User: Here is the target, 5-formyltetrahydrofolate cyclo-ligase from Pseudomonadota: MGFKLETVENLSEWKKHQRKRLISARENIPEKTHWEWSQAISGNLMQKLPNPQKMIIGIYCPFRGEYDPRSIARYLIQNGATLALPEIIGKDTPLCFREWSIDTPMKNGAYDIPIPVDTQIVRPDAVIIPMVGFDQRGYRLGYGSGFFDRTLASYQRQPLSLGVAFEMQRLEDTYPQAHDIAMHYVITETGNFQTKNY
And the starting nanobody, numbered sequentially like the target: QVQLVESGGGLVQAGGSLRLSCAASGSRISRYLVGWYRQAPGKQRDFLAVIVPWDKAAYADSVKGRFTISRDNAKNTAYLQMNSLKVEDTAVYYCAARFSPGIEDYYWGQGTQVTVSS

Predicted structure:
């Protein structure tokens, strides 16, 4: 604690260093191992979503070595869930979620990120959220733009938040700010735990 | 840090086809949002196509149905197949990759010239 605070007088710089380190480590996972760990995370997620029928579930397209949720996406669709992708509406605003399926046509959205064509904006019952880092309290270290924290804060009734990461992305402490929101569950390839936020 | 090199440009008659390549190094292209853009003389750089993981693609209206973005993860290369080319498609074509989701910096290639003659 004291060493970390003293060595990094600027918490922002410490977080920037941790993001760089953890993303690099994640990107260097061999492809076979990444697939195996992603399958394990998918299995652990299914245990937290045993009856997905008629649920709206926020999901994401993986970048930078993130857990690949393709298998859970297929499982959820096959079992009657509606999936949604996050959409950036503007700088510093909450994300919205737009209904999506495997065959949904895509168009260019804000910041040239593809969004589904002509599907509904929906309010998810649960959201699968990738994490660059996480701690035992369920706080996440993200990419630094704050979109998910703002989005979760914007809901009067919180969706079930399912933070996903590989176990190597665990930190002792993420040093959350006042506005950061802990996940309800953390899921890794080794298992899952419910946080005190749920 | 990803580095991108475009190739496959050249001179082609209207109605013809070209396939552009975007070879990546320094990182795996499969883990990035990858797009194609073009810039004609005196104009702003225009979005053409983007591909995300799981091979979902989106296109500008002006090229939909004529252009196809794809990638080959084993070769660490993205492609733009351009069919039914028009004189208006004449431009320098660039590929780009995004470093992180959200508010992002682009990593640009050097560009490749495509010239469509009537």
């Amino acid at each position: 604690m004291g060493f970390k605070l003293e060595t990094v007088e600027n918490l922002s710089e410490w977080k920037k260093h941790q993001r760089k380190r953890l993303i690099s480590a994640r990107e260097n996972i061999p492809e076979k191992t990444h697939w195996e760990w992603s399958q394990a995370i998918s299995g652990n997620l299914m245990q937290k979503l045993p009856n997905p029928q008629k649920m709206i579930i926020g999901i994401y397209c993986p970048f930078r070595g993130e857990y690949d949720p393709r298998s859970i996406a297929r499982y959820l669709i096959q079992n009657g869930a509606t999936l949604a992708l996050p959409e950036i509406i503007g700088k510093d605003t909450p994300l919205c979620f737009r209904e999506w399926s495997i065959d949904t046509p895509m168009k260019n959205g804000a910041y040239d990120i593809p969004i589904p064509v002509d599907t509904q904006i929906v309010r998810p019952d649960a959201v699968i959220i990738p994490m660059v880092g996480f701690d035992q309290r369920g706080y996440r270290l993200g990419y630094g733009s704050g979109f998910f924290d703002r989005t979760l804060a914007s809901y009067q009734r919180q969706p079930l938040s399912l933070g996903v990461a590989f176990e190597m992305q665990r930190l002792e402490d993420t040093y959350p700010q006042a506005h950061d929101i802990a996940m309800h569950y953390v899921i890794t390839e080794t298992g899952n735990f419910q946080t005190k936020n749920y | 840090q990803v580095q991108l090199v475009e190739s496959g440009g050249g001179l082609v008659q209207a109605g013809g086809s070209l396939r552009l390549s975007c070879a990546a190094s320094g990182s795996r292209i499969s883990r990035y949002l990858v797009g194609w853009y073009r810039q004609a003389p005196g104009k702003q750089r225009d979005f053409l196509a983007v591909i995300v993981p799981w091979d979902k693609a989106a296109y500008a209206d002006s090229v939909k149905g004529r252009f196809t973005i794809s990638r080959d993860n084993a070769k660490n290369t993205a492609y733009l197949q351009m069919n039914s080319l028009k004189v208006e498609d004449t431009a320098v074509y660039y590929c780009a990759a995004r470093f992180s989701p959200g508010i992002e910096d682009y990593y640009w290639g050097q560009g490749t010239q495509v010239t469509v003659s009537s």
Where do they meet?

Expert: Binder CDR1 lies by target Phe63 and Arg64, CDR2 by target Pro62, Asp68 and Pro114, and CDR3 by target Tyr111 and Tyr143. Binder framework residues Tyr37 and Phe47 meet target Asp112. All structures and effects here are predicted, with no binding measurements behind them.

User: The starting design is the current lead. What about p.Val52Ser with p.Trp54Tyr? Binder Val52 touches target Pro114, while Trp54 contacts target Pro62, Pro69, Arg70 and Trp100 and hydrogen-bonds to Asp68.

Expert: Predicted binding is greatly reduced, and the mutant cannot be placed reliably. Both side chains shrink, probably giving up nonpolar contact.

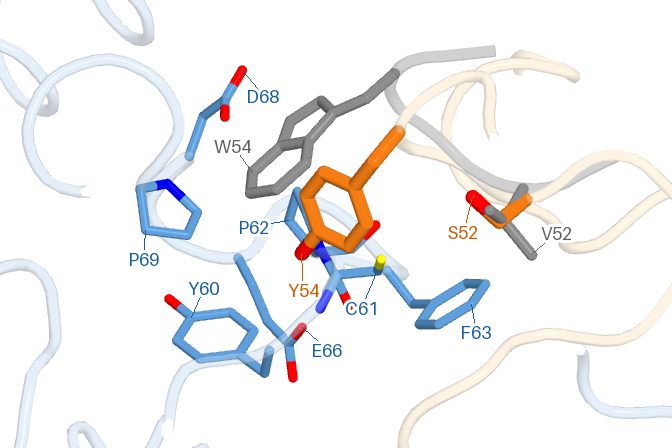
Edits p.Val52Ser and p.Trp54Tyr, overlaid on the earlier pose near target Pro62 and Asp68, with old side chains gray, new ones orange and target residues blue. In every panel, a dashed line is a polar contact in that particular model; the text follows the consensus of the predictions, so the two can differ.

User: And p.Trp54Glu with p.Arg98Ile? Binder Arg98 rests against target Tyr111 and hydrogen-bonds to its backbone.

Expert: This pair is computed to be highly unfavorable, leaving the pose uncertain. Glutamate could repel target Asp68, and isoleucine's side chain cannot hydrogen-bond.

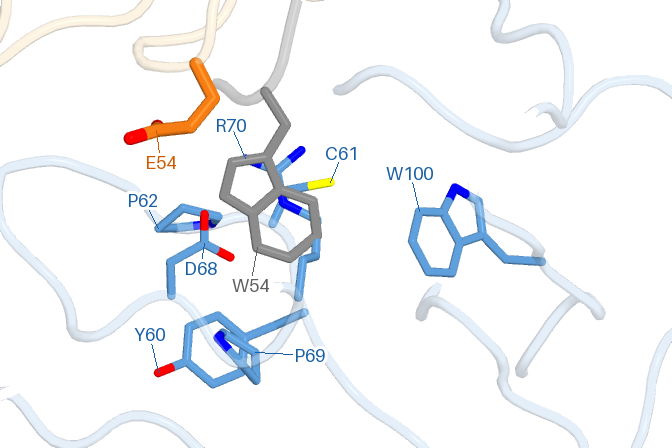
Edit p.Trp54Glu near target Asp68, Arg70 and Trp100.

User: Binder Tyr32 leans on target Arg64. What does p.Tyr32Thr do?

Expert: Predicted binding is essentially unchanged. Threonine makes no lasting contact, which suggests the ring contributes little, though small contacts gained elsewhere may compensate. The current lead stays.

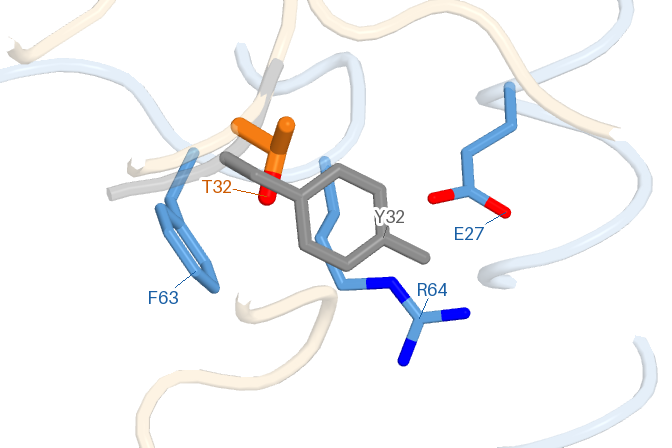
Edit p.Tyr32Thr near target Glu27 and Arg64.

User: What about p.Ser100Ala, where the binder's serine touches target Tyr143?

Expert: It is expected to enhance affinity and becomes the current lead. Alanine keeps that contact, and a methyl may suit the aromatic neighbor better than a hydroxyl that is costly to bury.

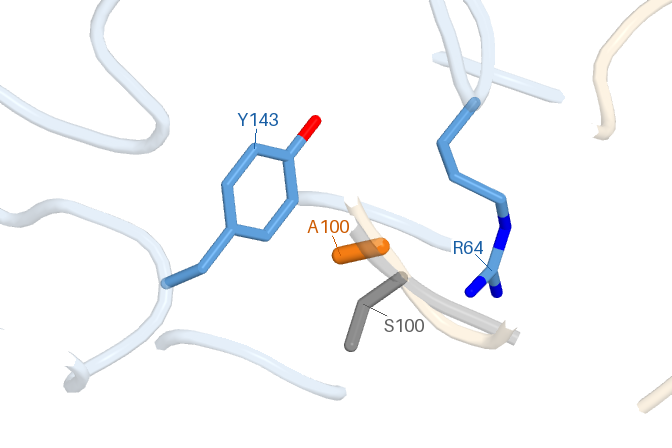
Edit p.Ser100Ala near target Arg64 and Tyr143.

User: How do p.Ala58Ile and p.Phe99Asp fare? Binder Ala58 touches target Lys107; Phe99 lies against target Arg64 and hydrogen-bonds to it through the backbone.

Expert: The mutant is inferior by the score. Ile58 adds target Met106 and Pro114, but Asp99 only grazes target Phe63 and Arg64. Losing the ring may outweigh any charge attraction.

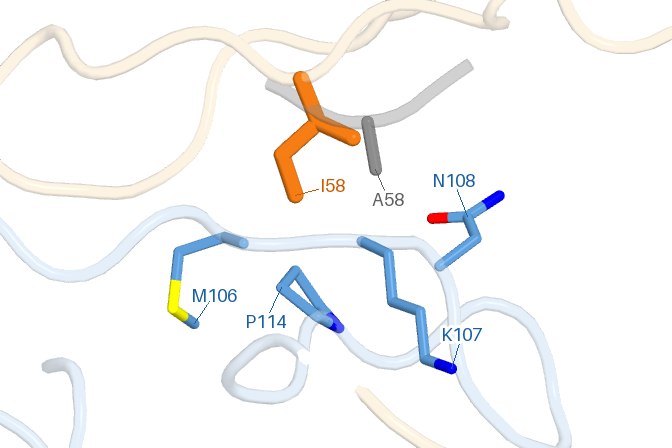
Edit p.Ala58Ile near target Met106, Lys107 and Pro114.

User: Suppose the same tryptophan and alanine change through p.Trp54Lys and p.Ala58Arg?

Expert: That is expected to reduce affinity sharply, and no dependable pose emerges. Lysine lacks the broad indole surface, and two new positive charges may sit poorly near target Arg70 and Lys107.

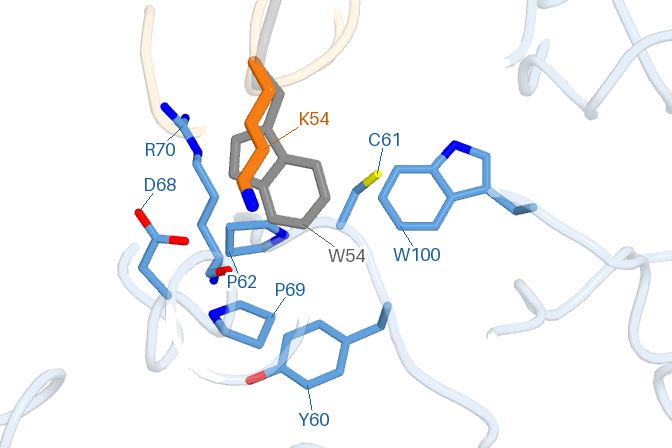
Edit p.Trp54Lys, overlaid on the earlier pose near target Asp68 and Arg70.

User: What of p.Lys56Met with p.Pro101Phe? Binder Lys56 touches target Met106 and hydrogen-bonds to the target Ile102 backbone; Pro101 touches target Phe63.

Expert: Predicted binding is improved, making this the current lead. Met56 lies against target Trp100 and Met106. Phe101 reaches target Pro86, Ile88, Leu95, Phe147 and Phe148, and its backbone hydrogen-bonds to target Ser145. Both edits plausibly help by matching hydrophobic surroundings.

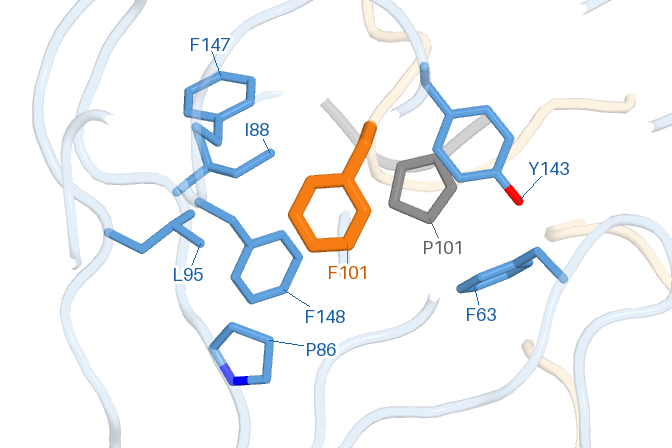
Edit p.Pro101Phe among target Ile88, Leu95, Phe147 and Phe148.

User: And p.Arg98Tyr alone, replacing the binder's hydrogen-bond donor to the target Tyr111 backbone?

Expert: It is computed to be strongly unfavorable, with no trustworthy placement. The likely cost is that bond, along with a positive charge near target Asp112.

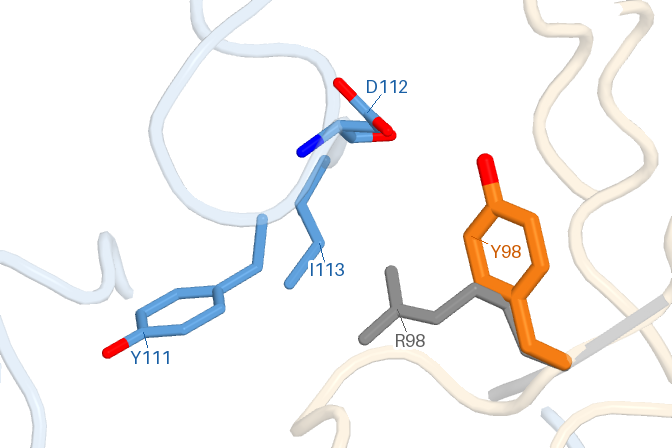
Edit p.Arg98Tyr, overlaid on the earlier pose near target Tyr111 and Asp112.

User: What about p.Trp54Tyr with p.Phe99Leu? Binder Trp54 now also touches target Cys61, and Phe99 contacts target Phe63, Arg64 and Tyr143.

Expert: By the score, this is far inferior, and its pose is unresolved. Every Trp54 replacement so far fares badly, suggesting the indole matters, although each comes with a second edit.

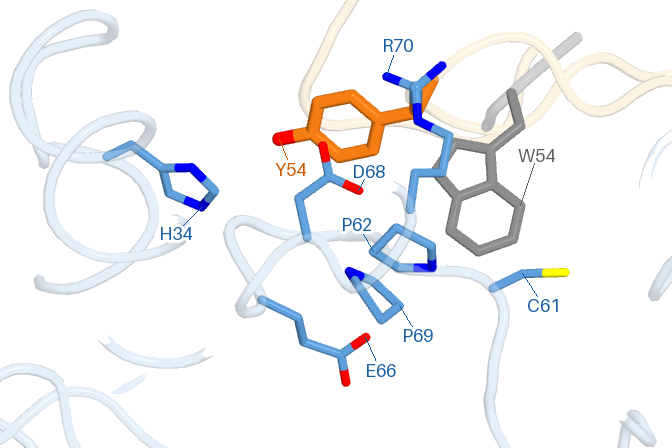
Edit p.Trp54Tyr near target Pro62, Asp68 and Arg70.

User: Binder Tyr32 and Phe99 both touch target Arg64. What happens with p.Tyr32Trp and p.Phe99Arg?

Expert: Predicted binding is reduced. Trp32 merely brushes target Glu27 and Phe63, while Arg99 puts its positive charge beside target Arg64, where repulsion is likely.

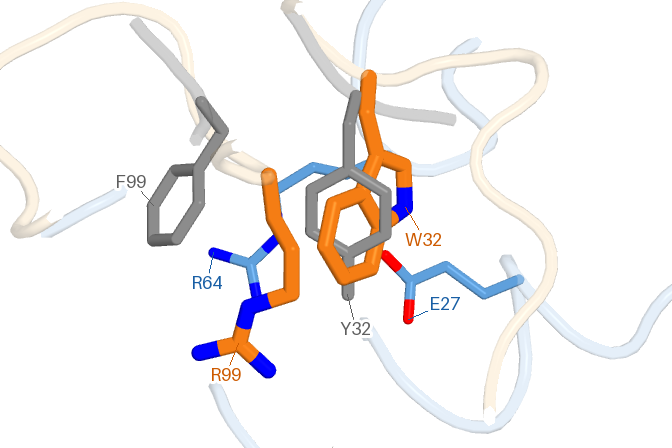
Edits p.Tyr32Trp and p.Phe99Arg near target Glu27 and Arg64, with the old binder overlaid on the new pose.

User: How about p.Ile103Leu? The binder's isoleucine touches target Lys91 and Tyr111.

Expert: The edit is computed to be roughly neutral, so the current lead stands. Leucine keeps only target Tyr111, and binder Phe101 loses its bond to target Ser145. Neither lost contact seems essential.

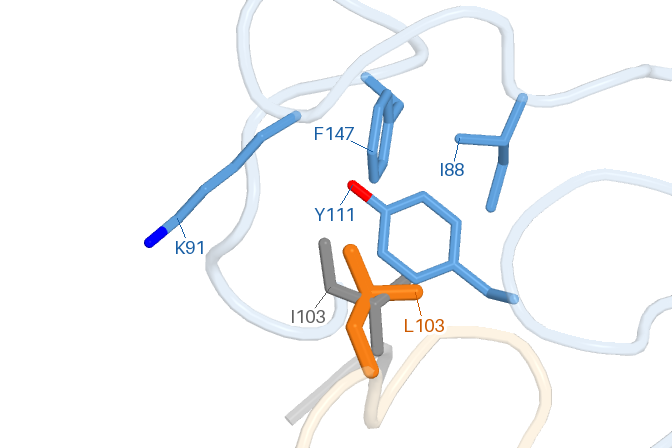
Edit p.Ile103Leu near target Lys91 and Tyr111.

User: And p.Pro53Tyr with p.Tyr106Arg? Binder Pro53 sits against target Pro62 and Phe63; Tyr106 skims target Tyr111 and Asp112.

Expert: A large drop in affinity is expected. Tyr53 hydrogen-bonds to target Asp68 and Arg106 forms a salt bridge with target Asp112, yet position 53 loses target Phe63. Proline's compact ring may be needed to shape CDR2.

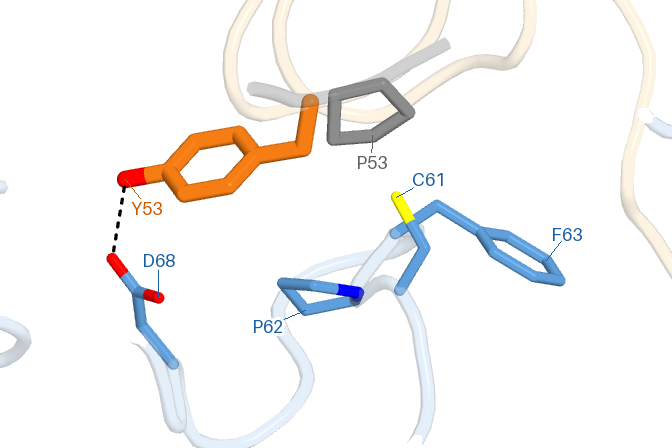
Edit p.Pro53Tyr near target Pro62, Phe63 and Asp68.

User: Binder Phe101 sits in the target's hydrophobic pocket. What does p.Phe101Ile do?

Expert: Predicted binding is much reduced. Isoleucine retains only target Phe147. This single edit suggests that being hydrophobic is not enough: the pocket seems to need the ring's size and reach.

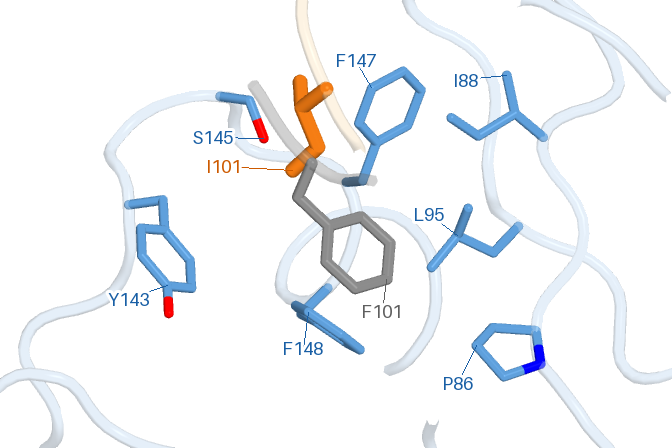
Edit p.Phe101Ile among target Ile88, Leu95, Phe147 and Phe148.

User: What about p.Val52Ile with p.Phe99Tyr? Binder Val52 touches target Phe63 and Pro114, and Phe99 touches target Phe63, Arg64 and Tyr143.

Expert: This mutant is superior by the score and becomes the current lead. Ile52 adds target Cys61, while Tyr99 keeps the same partners. The extra carbon may fill a gap, but either edit could be responsible.

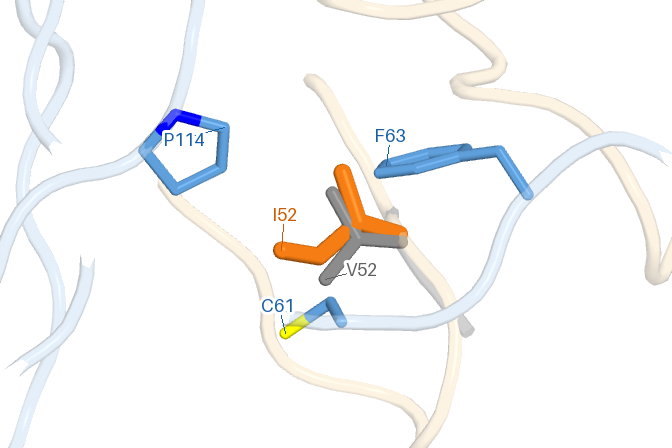
Edit p.Val52Ile near target Cys61, Phe63 and Pro114.

User: Binder Arg98 still hydrogen-bonds to the target Tyr111 backbone. What about p.Arg98Asn?

Expert: It is expected to reduce affinity greatly. Asparagine, probably too short, holds no stable contact. Binder Tyr106 picks up hydrogen bonds to target Tyr111 and Asp112, apparently without making up the loss.

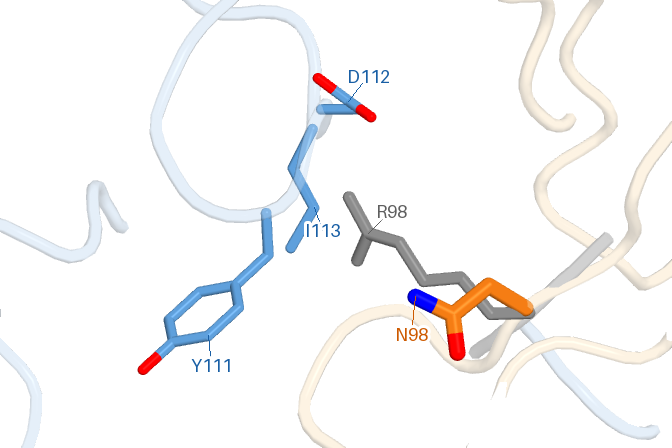
Edit p.Arg98Asn near target Tyr111 and Asp112.

User: And p.Arg98Tyr together with p.Tyr106Arg, where the binder's tyrosine has only glancing contact with target Tyr111 and Asp112?

Expert: Predicted binding is about unchanged, and the current lead remains. Tyr98 hydrogen-bonds to the target Asp112 backbone, while Arg106 takes over the Tyr111 backbone bond and forms a salt bridge with Asp112. Since p.Arg98Tyr alone fares badly in an earlier lead, this region seems to want an arginine, which either position can supply.

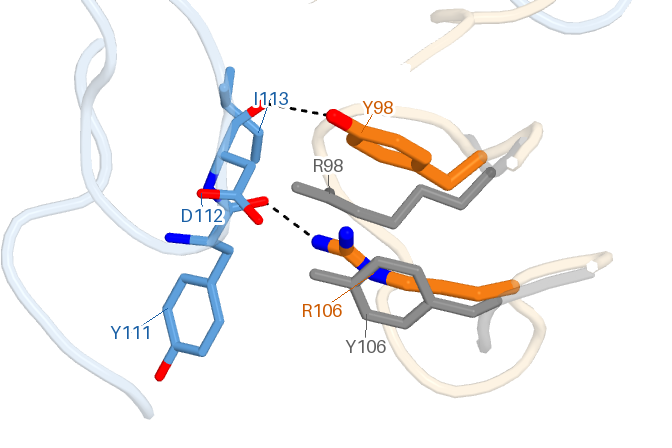
Edits p.Arg98Tyr and p.Tyr106Arg near target Tyr111 and Asp112.

User: What of p.Leu33Phe with p.Pro53Leu? Binder Leu33 touches target Ile113, and Pro53 touches target Pro62 and Phe63.

Expert: The pair is computed to be very unfavorable. Phe33 adds target Pro114, but binder Leu53 and Ile52 both lose target Phe63. The bulkier side chains may disturb a close fit.

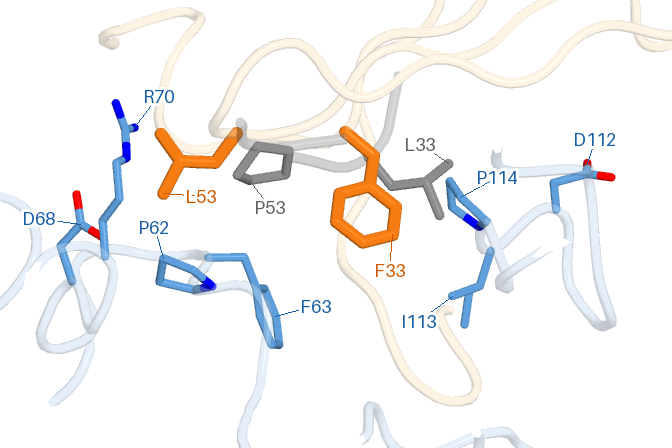
Edits p.Leu33Phe and p.Pro53Leu near target Pro62, Phe63 and Ile113.

User: And p.Ile52Leu with p.Pro53Val? Binder Ile52 touches target Cys61, Phe63 and Pro114, next to that same proline.

Expert: The score rates this mutant inferior. Leu52 keeps target Cys61 and Pro114, and Val53 touches target Cys61 and Pro62, but neither reaches Phe63. All Pro53 replacements lose that contact, a possible common cause, though none is made alone.

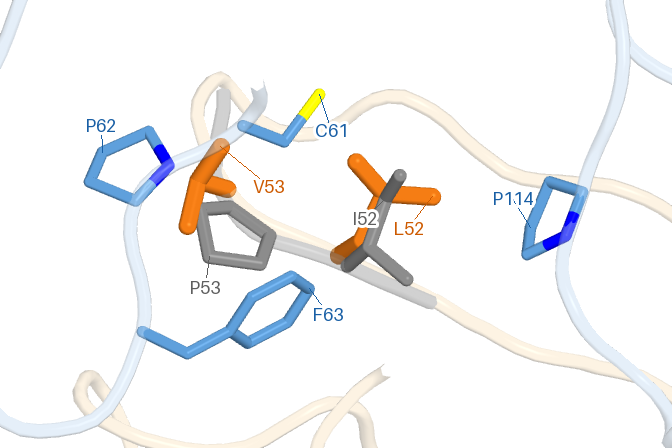
Edits p.Ile52Leu and p.Pro53Val near target Cys61, Pro62 and Phe63.

User: Which design comes out best overall?

Expert: The current lead, carrying p.Val52Ile, p.Lys56Met, p.Phe99Tyr, p.Ser100Ala and p.Pro101Phe. Its predicted binding is greatly improved over the start, and its interface is modelled with confidence.
Its sequence is: QVQLVESGGGLVQAGGSLRLSCAASGSRISRYLVGWYRQAPGKQRDFLAVIIPWDMAAYADSVKGRFTISRDNAKNTAYLQMNSLKVEDTAVYYCAARYAFGIEDYYWGQGTQVTVSS

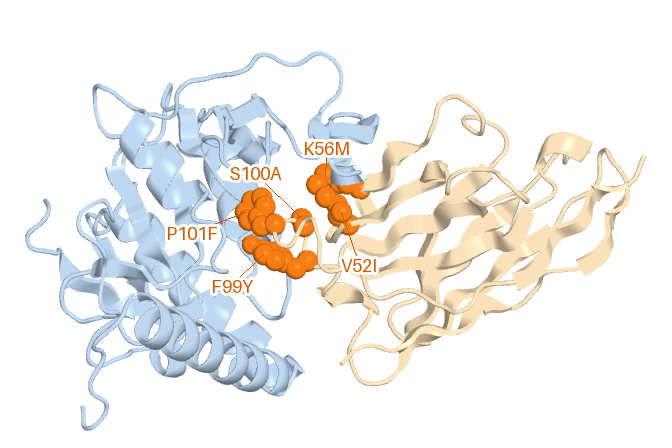
The final complex, with the target pale blue, the binder pale orange and the side chains that differ from the start as orange spheres.

User: So what does this target want from a binder?

Expert: The predictions favor well-fitted nonpolar contact with a few polar anchors. In CDR3, they favor phenylalanine at 101 for the pocket around target Leu95, Phe147 and Phe148, alanine at 100, and an aromatic ring at 99 against target Phe63, Arg64 and Tyr143. An arginine should reach the target Tyr111 backbone, from binder position 98 or alternatively 106.

In CDR2, on evidence from paired edits, they favor isoleucine at 52 and proline at 53 against target Phe63, tryptophan at 54 bonding to target Asp68, and methionine at 56 by target Trp100 and Met106. Binder positions 32 and 103 look more tolerant.

They argue against replacing Trp54 or Pro53, putting a charge at 99, shrinking Phe101, or removing Arg98 without another arginine to take its place.